User: The target is the DNA-binding TFAR19-related protein (PDCD5) from the TACK group, possibly a single domain of it: MSYPNSDDENNISQEKNSELKAQKEQMLKQLLSPDARSRLNNIRMVKPDLANLVETYLVNLAAQGKMSGQISDEQLKQILLSIQQPKRDFKINRV

The starting design is a 75-residue minibinder: NNPYYRLSRKEKLALLDQILNLPDEMLAFGRRKGTMARAIRIASRYFNRFLDAPDKDKARVVREFAAKLKAVKAQ

The predicted pose of the binder on its target:
């Protein structure tokens, strides 16, 4: 077997992932007020999956043109409440 | 206890504000004392309990986290 198994492609993928994270963080700095960004950073330390959901939600809003300035800390709380809707009788039907 | 208890949106926002401030305080304390791994573990535990708790229990989780923060600061 002489097929090249290159670790260089894996390293390039890891560098691309790091670059995408940096781009995302740079974009979030433009989308969030300082207070909201500080809050989101603390949420990331405590519950990173929730922070990722919020970040995805914000990026999608910006892409749709539905943002008219930076998100305040109060608006971040509204977003967190909207994302977080646990229901005991959730209506998800899967067959 | 009422098993059908539901918090209003206003009450949920008030509790969310309180529970979000507690991790901020716990992490700041951990940073000052050099105990960040412990601070993250405790804040994660109580924050996750809050998110998972039914409405009737959410206020109790906030109070328990606040009590834990005070206990940690007194050690």
């Amino acid at each position: 077997m002489s097929y090249p198994n290159s670790d260089d492609e894996n390293n390039i993928s890891q560098e691309k992932n790091s670059e995408l994270k940096a781009q995302k963080e740079q974009m979030l700095k433009q989308l969030l007020s300082p207070d909201a960004r500080s809050r989101l950073n603390n949420i990331r330390m405590v519950k990173p999956d929730l922070a990722n959901l919020v970040e995805t939600y914000l990026v999608n809003l910006a892409a749709q043109g539905k943002m008219s300035g930076q998100i305040s800390d109060e608006q971040l709380k509204q977003i967190l409440l909207s994302i977080q809707q646990p229901k005991r009788d959730f209506k998800i039907n899967r067959v | 206890n009422n098993p059908y208890y539901r918090l209003s949106r206003k009450e949920k926002l008030a509790l969310l504000d309180q529970i979000l401030n507690l991790p901020d305080e716990m992490l700041a304390f951990g940073r000052r004392k050099g105990t960040m791994a412990r601070a993250i573990r405790i804040a994660s535990r109580y924050f996750n309990r809050f998110l998972d708790a039914p409405d009737k229990d959410k206020a109790r989780v906030v109070r328990e986290f606040a009590a834990k923060l005070k206990a940690v600061k007194a050690q």

Where do they meet?

Reply: The site is mostly helical. The binder's first helix lies against target Arg39, Asn42, Ile43 and Met45, along with Lys77, Gln78, Leu80 and Leu81. Its second helix meets target Val46, Lys47, Leu50 and Gln84. All structures and changes in binding here are computed predictions, not laboratory measurements.

User: What happens with L27N?

Reply: Binder Leu27, in the first helix, rests against target Asn42 and Met45. The mutation is strongly disfavored by the calculation. No reliable complex is predicted, perhaps because a polar amide covers methionine poorly.

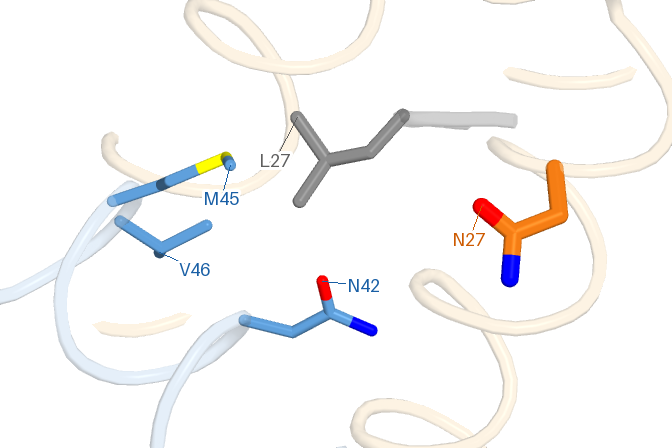
L27N overlaid on the earlier pose, with the old side chain gray, the new one orange, and target Asn42, Met45 and Val46 blue. Here and below, any dashes link polar atoms that lie close in one sampled model; the text counts only contacts that most of the models share.

User: And L27F+F47Q?

Reply: This changes Leu27 again, plus second-helix Phe47, which contacts target Val46, Lys47 and Leu50. The calculation heavily disfavors the pair and cannot place the binder with confidence. Crowding at 27 or loss of the ring at 47 could be responsible.

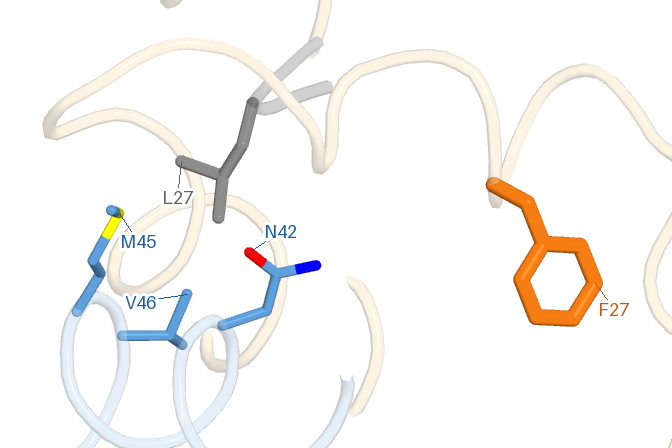
L27F on the earlier pose, beside target Asn42, Met45 and Val46.

User: What about F50Y?

Reply: Binder Phe50, in the second helix, only grazes target Gln84. Adding a hydroxyl is strongly disfavored, leaving no dependable binding arrangement. That faint contact does not explain so large an effect.

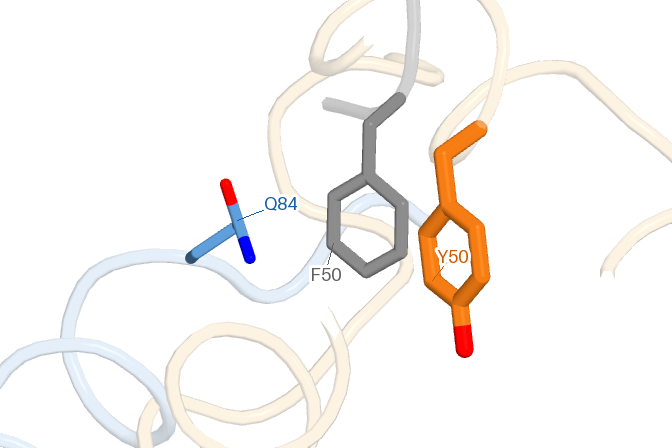
F50Y on the earlier pose, near target Gln84.

User: How does F47W fare?

Reply: It enlarges the binder ring lying against target Val46, Lys47 and Leu50. The calculation disfavors it by a wide margin. The binder's placement becomes uncertain, suggesting that this patch needs a particular shape as well as a nonpolar partner.

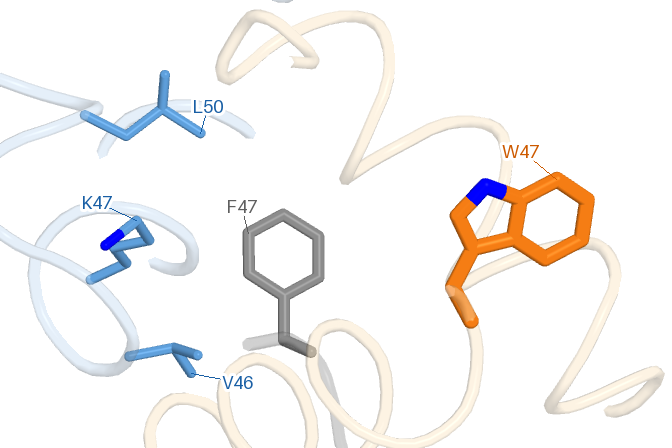
F47W on the earlier pose, with target Val46, Lys47 and Leu50.

User: What does L16W+L51T do?

Reply: Binder Leu16, in the first helix, touches target Lys77, while Leu51, in the second, touches target Lys47 and Gln84. Together the mutations are sharply disfavored, and no convincing complex emerges. Tryptophan may be too bulky or threonine too short, but this round cannot separate them.

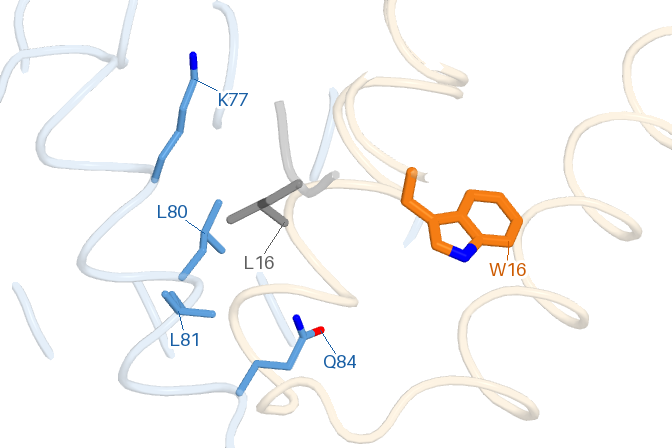
L16W on the earlier pose, with target Lys77, Leu80, Leu81 and Gln84.

User: And L20D+D24Y, both in the first helix?

Reply: Binder Leu20 nestles among target Arg39, Ile43, Lys77 and Leu80, with a backbone hydrogen bond to Arg39. Binder Asp24 forms a salt bridge with that arginine and a hydrogen bond with target Asn42. The calculation strongly disfavors the combination, finding no reliable placement. Burying a charge and removing a salt bridge are both plausible costs.

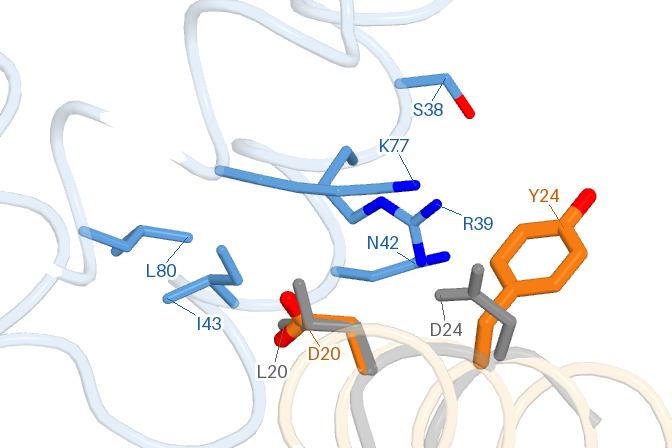
L20D+D24Y on the earlier pose, with target Ser38, Arg39, Asn42, Ile43, Lys77 and Leu80.

User: What comes of D17S?

Reply: Binder Asp17, in the first helix, lies against target Lys77 and makes a salt bridge with it. Serine is heavily disfavored by the calculation. The complex becomes uncertain, probably because a short, neutral side chain cannot replace that charge pairing.

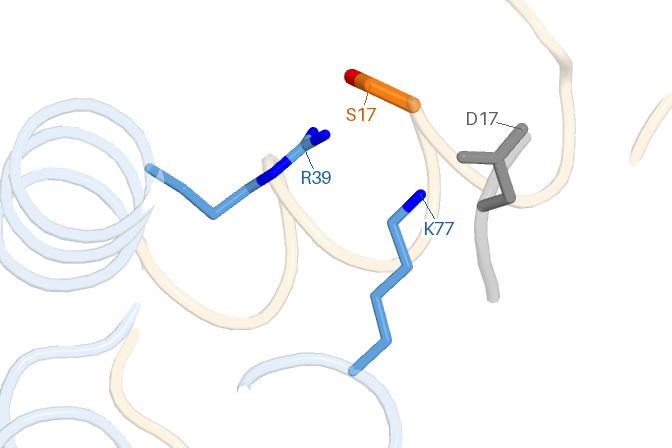
D17S on the earlier pose, with target Arg39 and Lys77.

User: How about D24T+N48K?

Reply: Binder Asp24 engages target Arg39 and Asn42, whereas second-helix Asn48 just brushes target Lys47. This pair is strongly disfavored and yields no trustworthy arrangement. Threonine cannot keep the salt bridge, and the added lysine may repel target Lys47; either could matter.

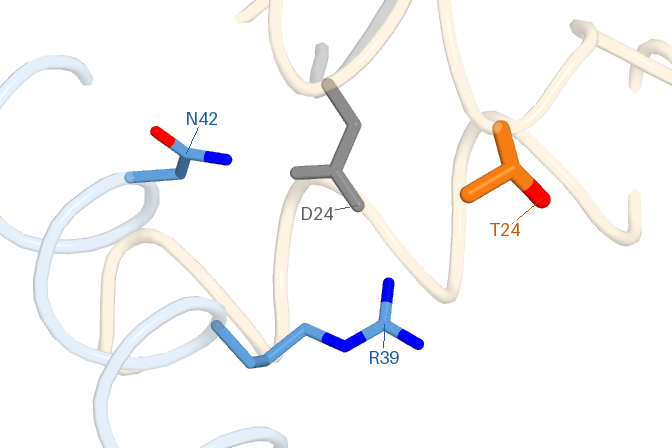
D24T on the earlier pose, with target Arg39 and Asn42.

User: What happens with I19A+K70E?

Reply: Neither Ile19, in the binder's first helix, nor Lys70, in its third, touches the target consistently. The calculation favors the pair, and this variant replaces the starting design as the current lead. The new residues also lack steady contacts, but binder Leu27 now reaches target Val46. A shift in helix packing or overall charge might help, though neither mutation can be credited alone.

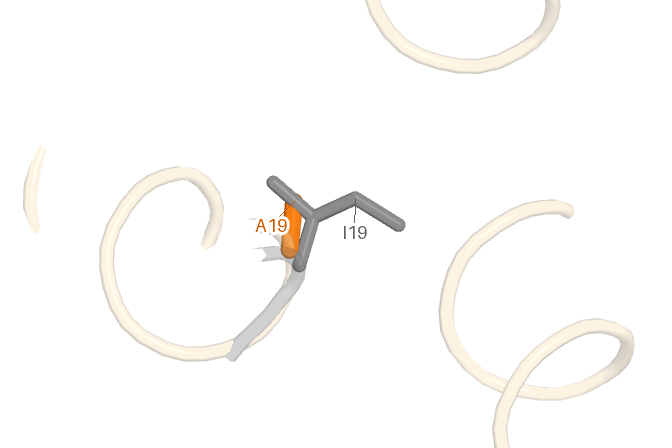
I19A, with no target residue close enough to be drawn.

User: What does S44D do to that lead?

Reply: Binder Ser44, in the second helix, sits against target Val46 and hydrogen-bonds to its backbone. Aspartate is strongly disfavored by the calculation. It only skims Val46, and binder Phe47 loses its contact with that valine too. Serine's small hydroxyl probably donates a hydrogen bond that a charged carboxylate cannot supply.

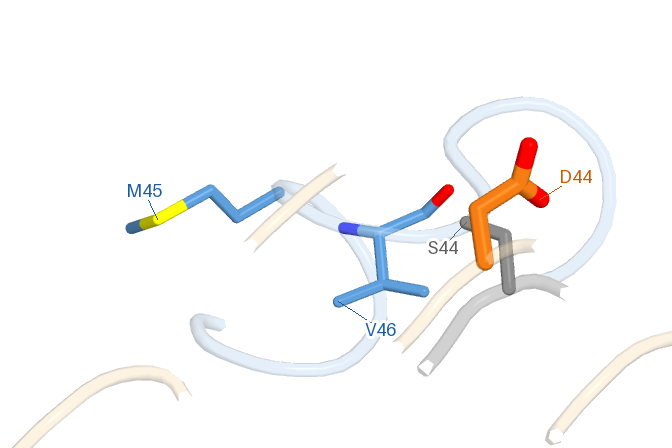
S44D beside target Met45 and Val46.

User: And P23I?

Reply: Binder Pro23, in the first helix, has no persistent target contact. The mutation is favored by the calculation and joins I19A+K70E in the current lead. Ile23 settles against target Val46, although binder Leu20 loses touch with target Leu80. The added nonpolar contact is a likely reason, and removing proline may also change the local backbone.

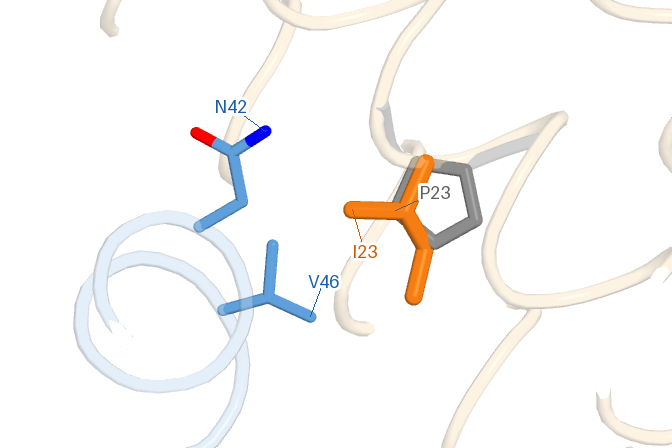
P23I beside target Asn42 and Val46.

User: How does L16E+I23K fare?

Reply: Binder Leu16 leans on target Lys77, and binder Ile23 on target Val46. The calculation heavily disfavors charging both, and gives no reliable complex. Glutamate might seem a natural partner for lysine, but leucine may be using its hydrocarbon stem. Lysine at 23 could also be a poor neighbor for valine.

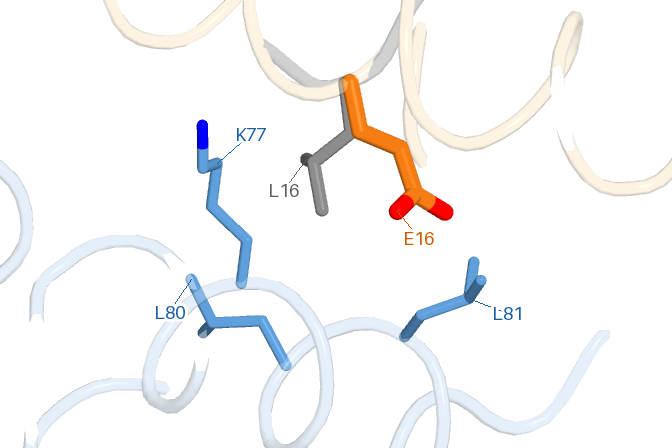
L16E on the earlier pose, with target Lys77, Leu80 and Leu81.

User: What about D17R+L20S?

Reply: In the current lead, Asp17 forms salt bridges with target Arg39 and Lys77, while lying near the like-charged target Asp73. Binder Leu20 contacts target Arg39, Ile43 and Lys77. The variant is disfavored by a wide margin, with its placement unresolved. Arginine probably meets repulsion from the positive residues, while serine gives up leucine's nonpolar bulk.

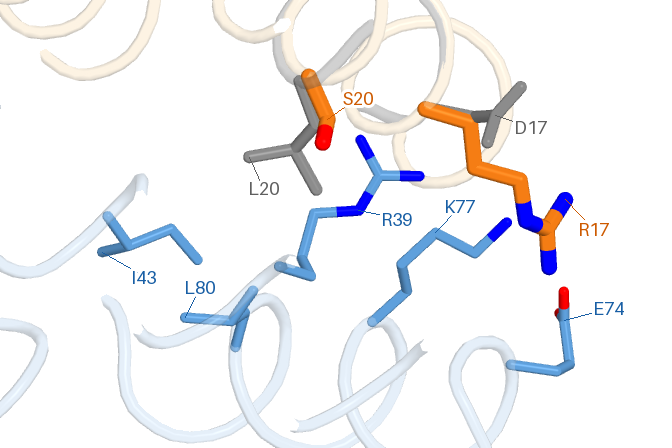
D17R+L20S on the earlier pose, with target Arg39, Ile43, Glu74, Lys77 and Leu80.

User: What comes of I23Y+F47H?

Reply: Binder Ile23 and Phe47 both touch target Val46, and the ring also meets target Lys47 and Leu50. The calculation strongly disfavors this round. Tyr23 makes no lasting contact, and His47 keeps target Lys47 and Leu50 but loses Val46. Uncovering that valine is the likely cost, though each mutation's share is unknown.

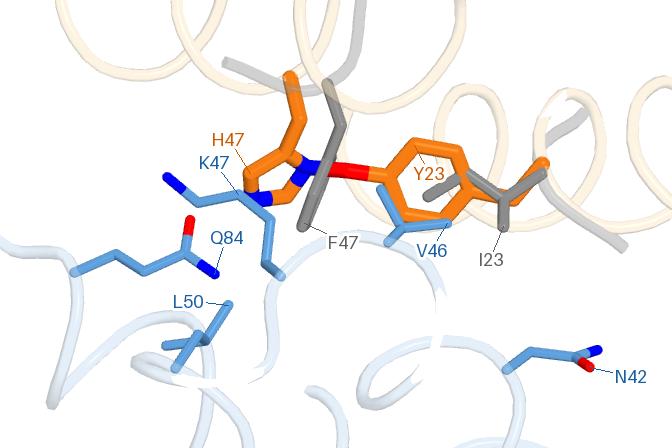
I23Y+F47H with target Asn42, Val46, Lys47, Leu50 and Gln84.

User: And L20R+N48L?

Reply: Binder Leu20 sits among target Arg39, Ile43 and Lys77, and the current lead's Asn48 hydrogen-bonds to target Lys47. These mutations are sharply disfavored, and no dependable complex results. Arginine would bring positive charge between positive neighbors, and leucine's side chain cannot hydrogen-bond, so both may contribute.

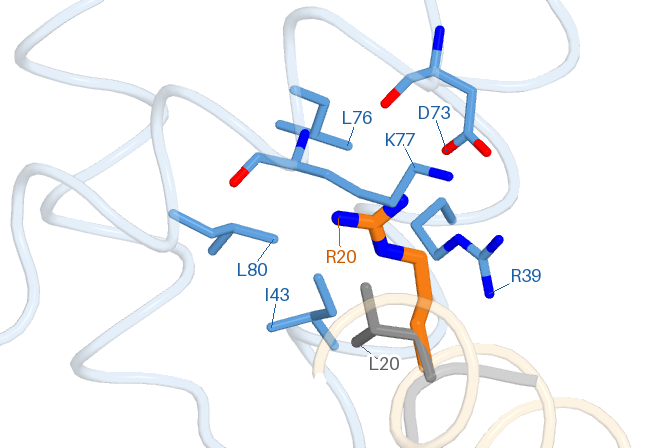
L20R on the earlier pose, with target Arg39, Ile43, Asp73, Leu76, Lys77 and Leu80.

User: What does D17K+L27Q do?

Reply: Binder Asp17 pairs with target Arg39 and Lys77, while binder Leu27 covers target Asn42, Met45 and Val46. The combination is strongly disfavored by the calculation. Lys17 still touches target Lys77, but like charges now sit together and the salt bridges are gone. Gln27 retains only target Met45. This fits the earlier suggestions that 17 needs an acid and 27 a medium-sized nonpolar side chain.

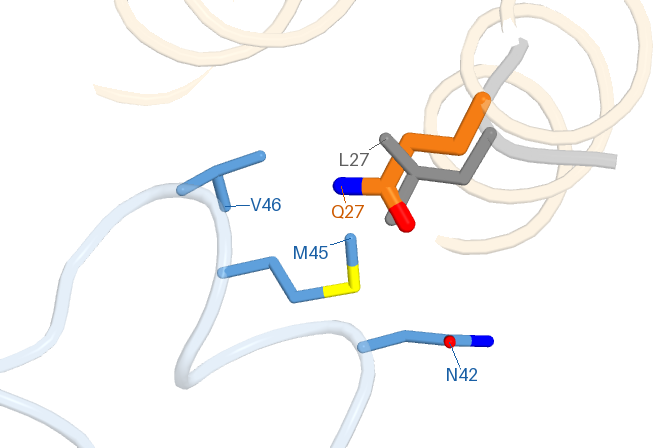
L27Q beside target Asn42, Met45 and Val46.

User: How about R31L+I40V?

Reply: Binder Arg31, in the first helix, lightly brushes target Asn42 and Met45, and second-helix Ile40 rests on that methionine. The calculation is essentially indifferent, so the current lead stands. Leu31 has no steady contact, while Val40 still meets target Met45. The arginine seems to add little, and valine appears large enough to stand in for isoleucine.

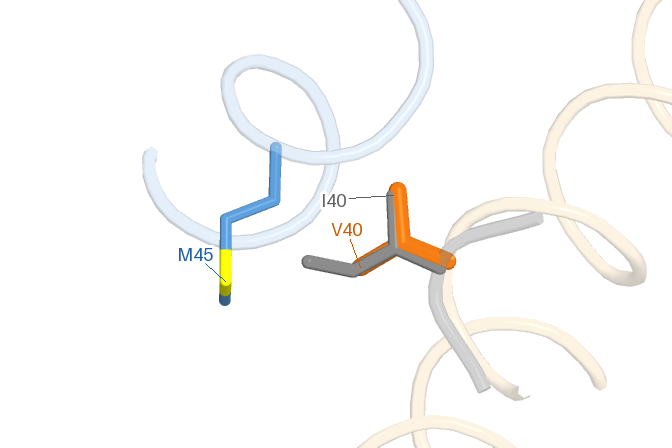
I40V beside target Met45.

User: Which design is best overall?

Reply: The one carrying I19A+P23I+K70E: NNPYYRLSRKEKLALLDQALNLIDEMLAFGRRKGTMARAIRIASRYFNRFLDAPDKDKARVVREFAAKLEAVKAQ

The calculation strongly favors it over the start, and its interface is predicted with confidence.

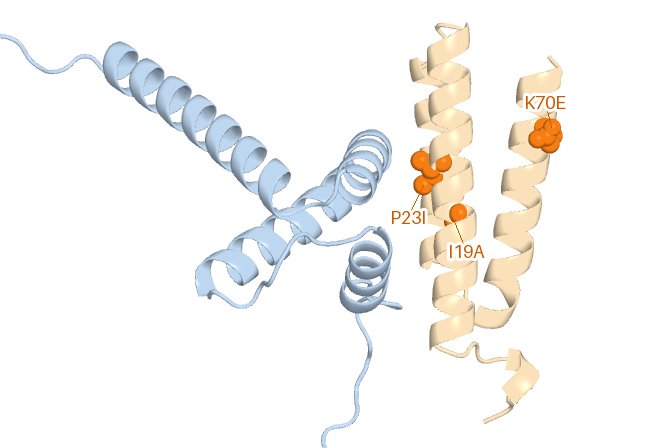
The whole final complex, with the target pale blue, the binder pale orange and side chains that differ from the start as orange spheres.

User: What does this target want from a binder?

Reply: The predictions favor acids at binder positions 17 and 24, facing the positive patch of target Arg39 and Lys77, with leucine at 20 between them. The evidence is most direct for Asp17, since 20 and 24 change only in pairs.

Around target Met45 and Val46, they favor closely fitting nonpolar side chains, namely binder Ile23, Leu27 and Phe47, plus the small Ser44 to bond with the target backbone. Binder position 40 appears to accept isoleucine or valine. Binder Leu16 and Leu51 lie along target lysines, and binder Asn48 adds a hydrogen bond. Binder Arg9, Lys12 and Leu13 cover target Leu81, though no round tests them. Away from the contacts, binder Ala19 and Glu70 are favored as a pair.

The predictions argue against removing or reversing the interface acids, putting polar or charged groups in the nonpolar positions, enlarging binder Phe47 or Phe50, and placing an acid at binder position 44.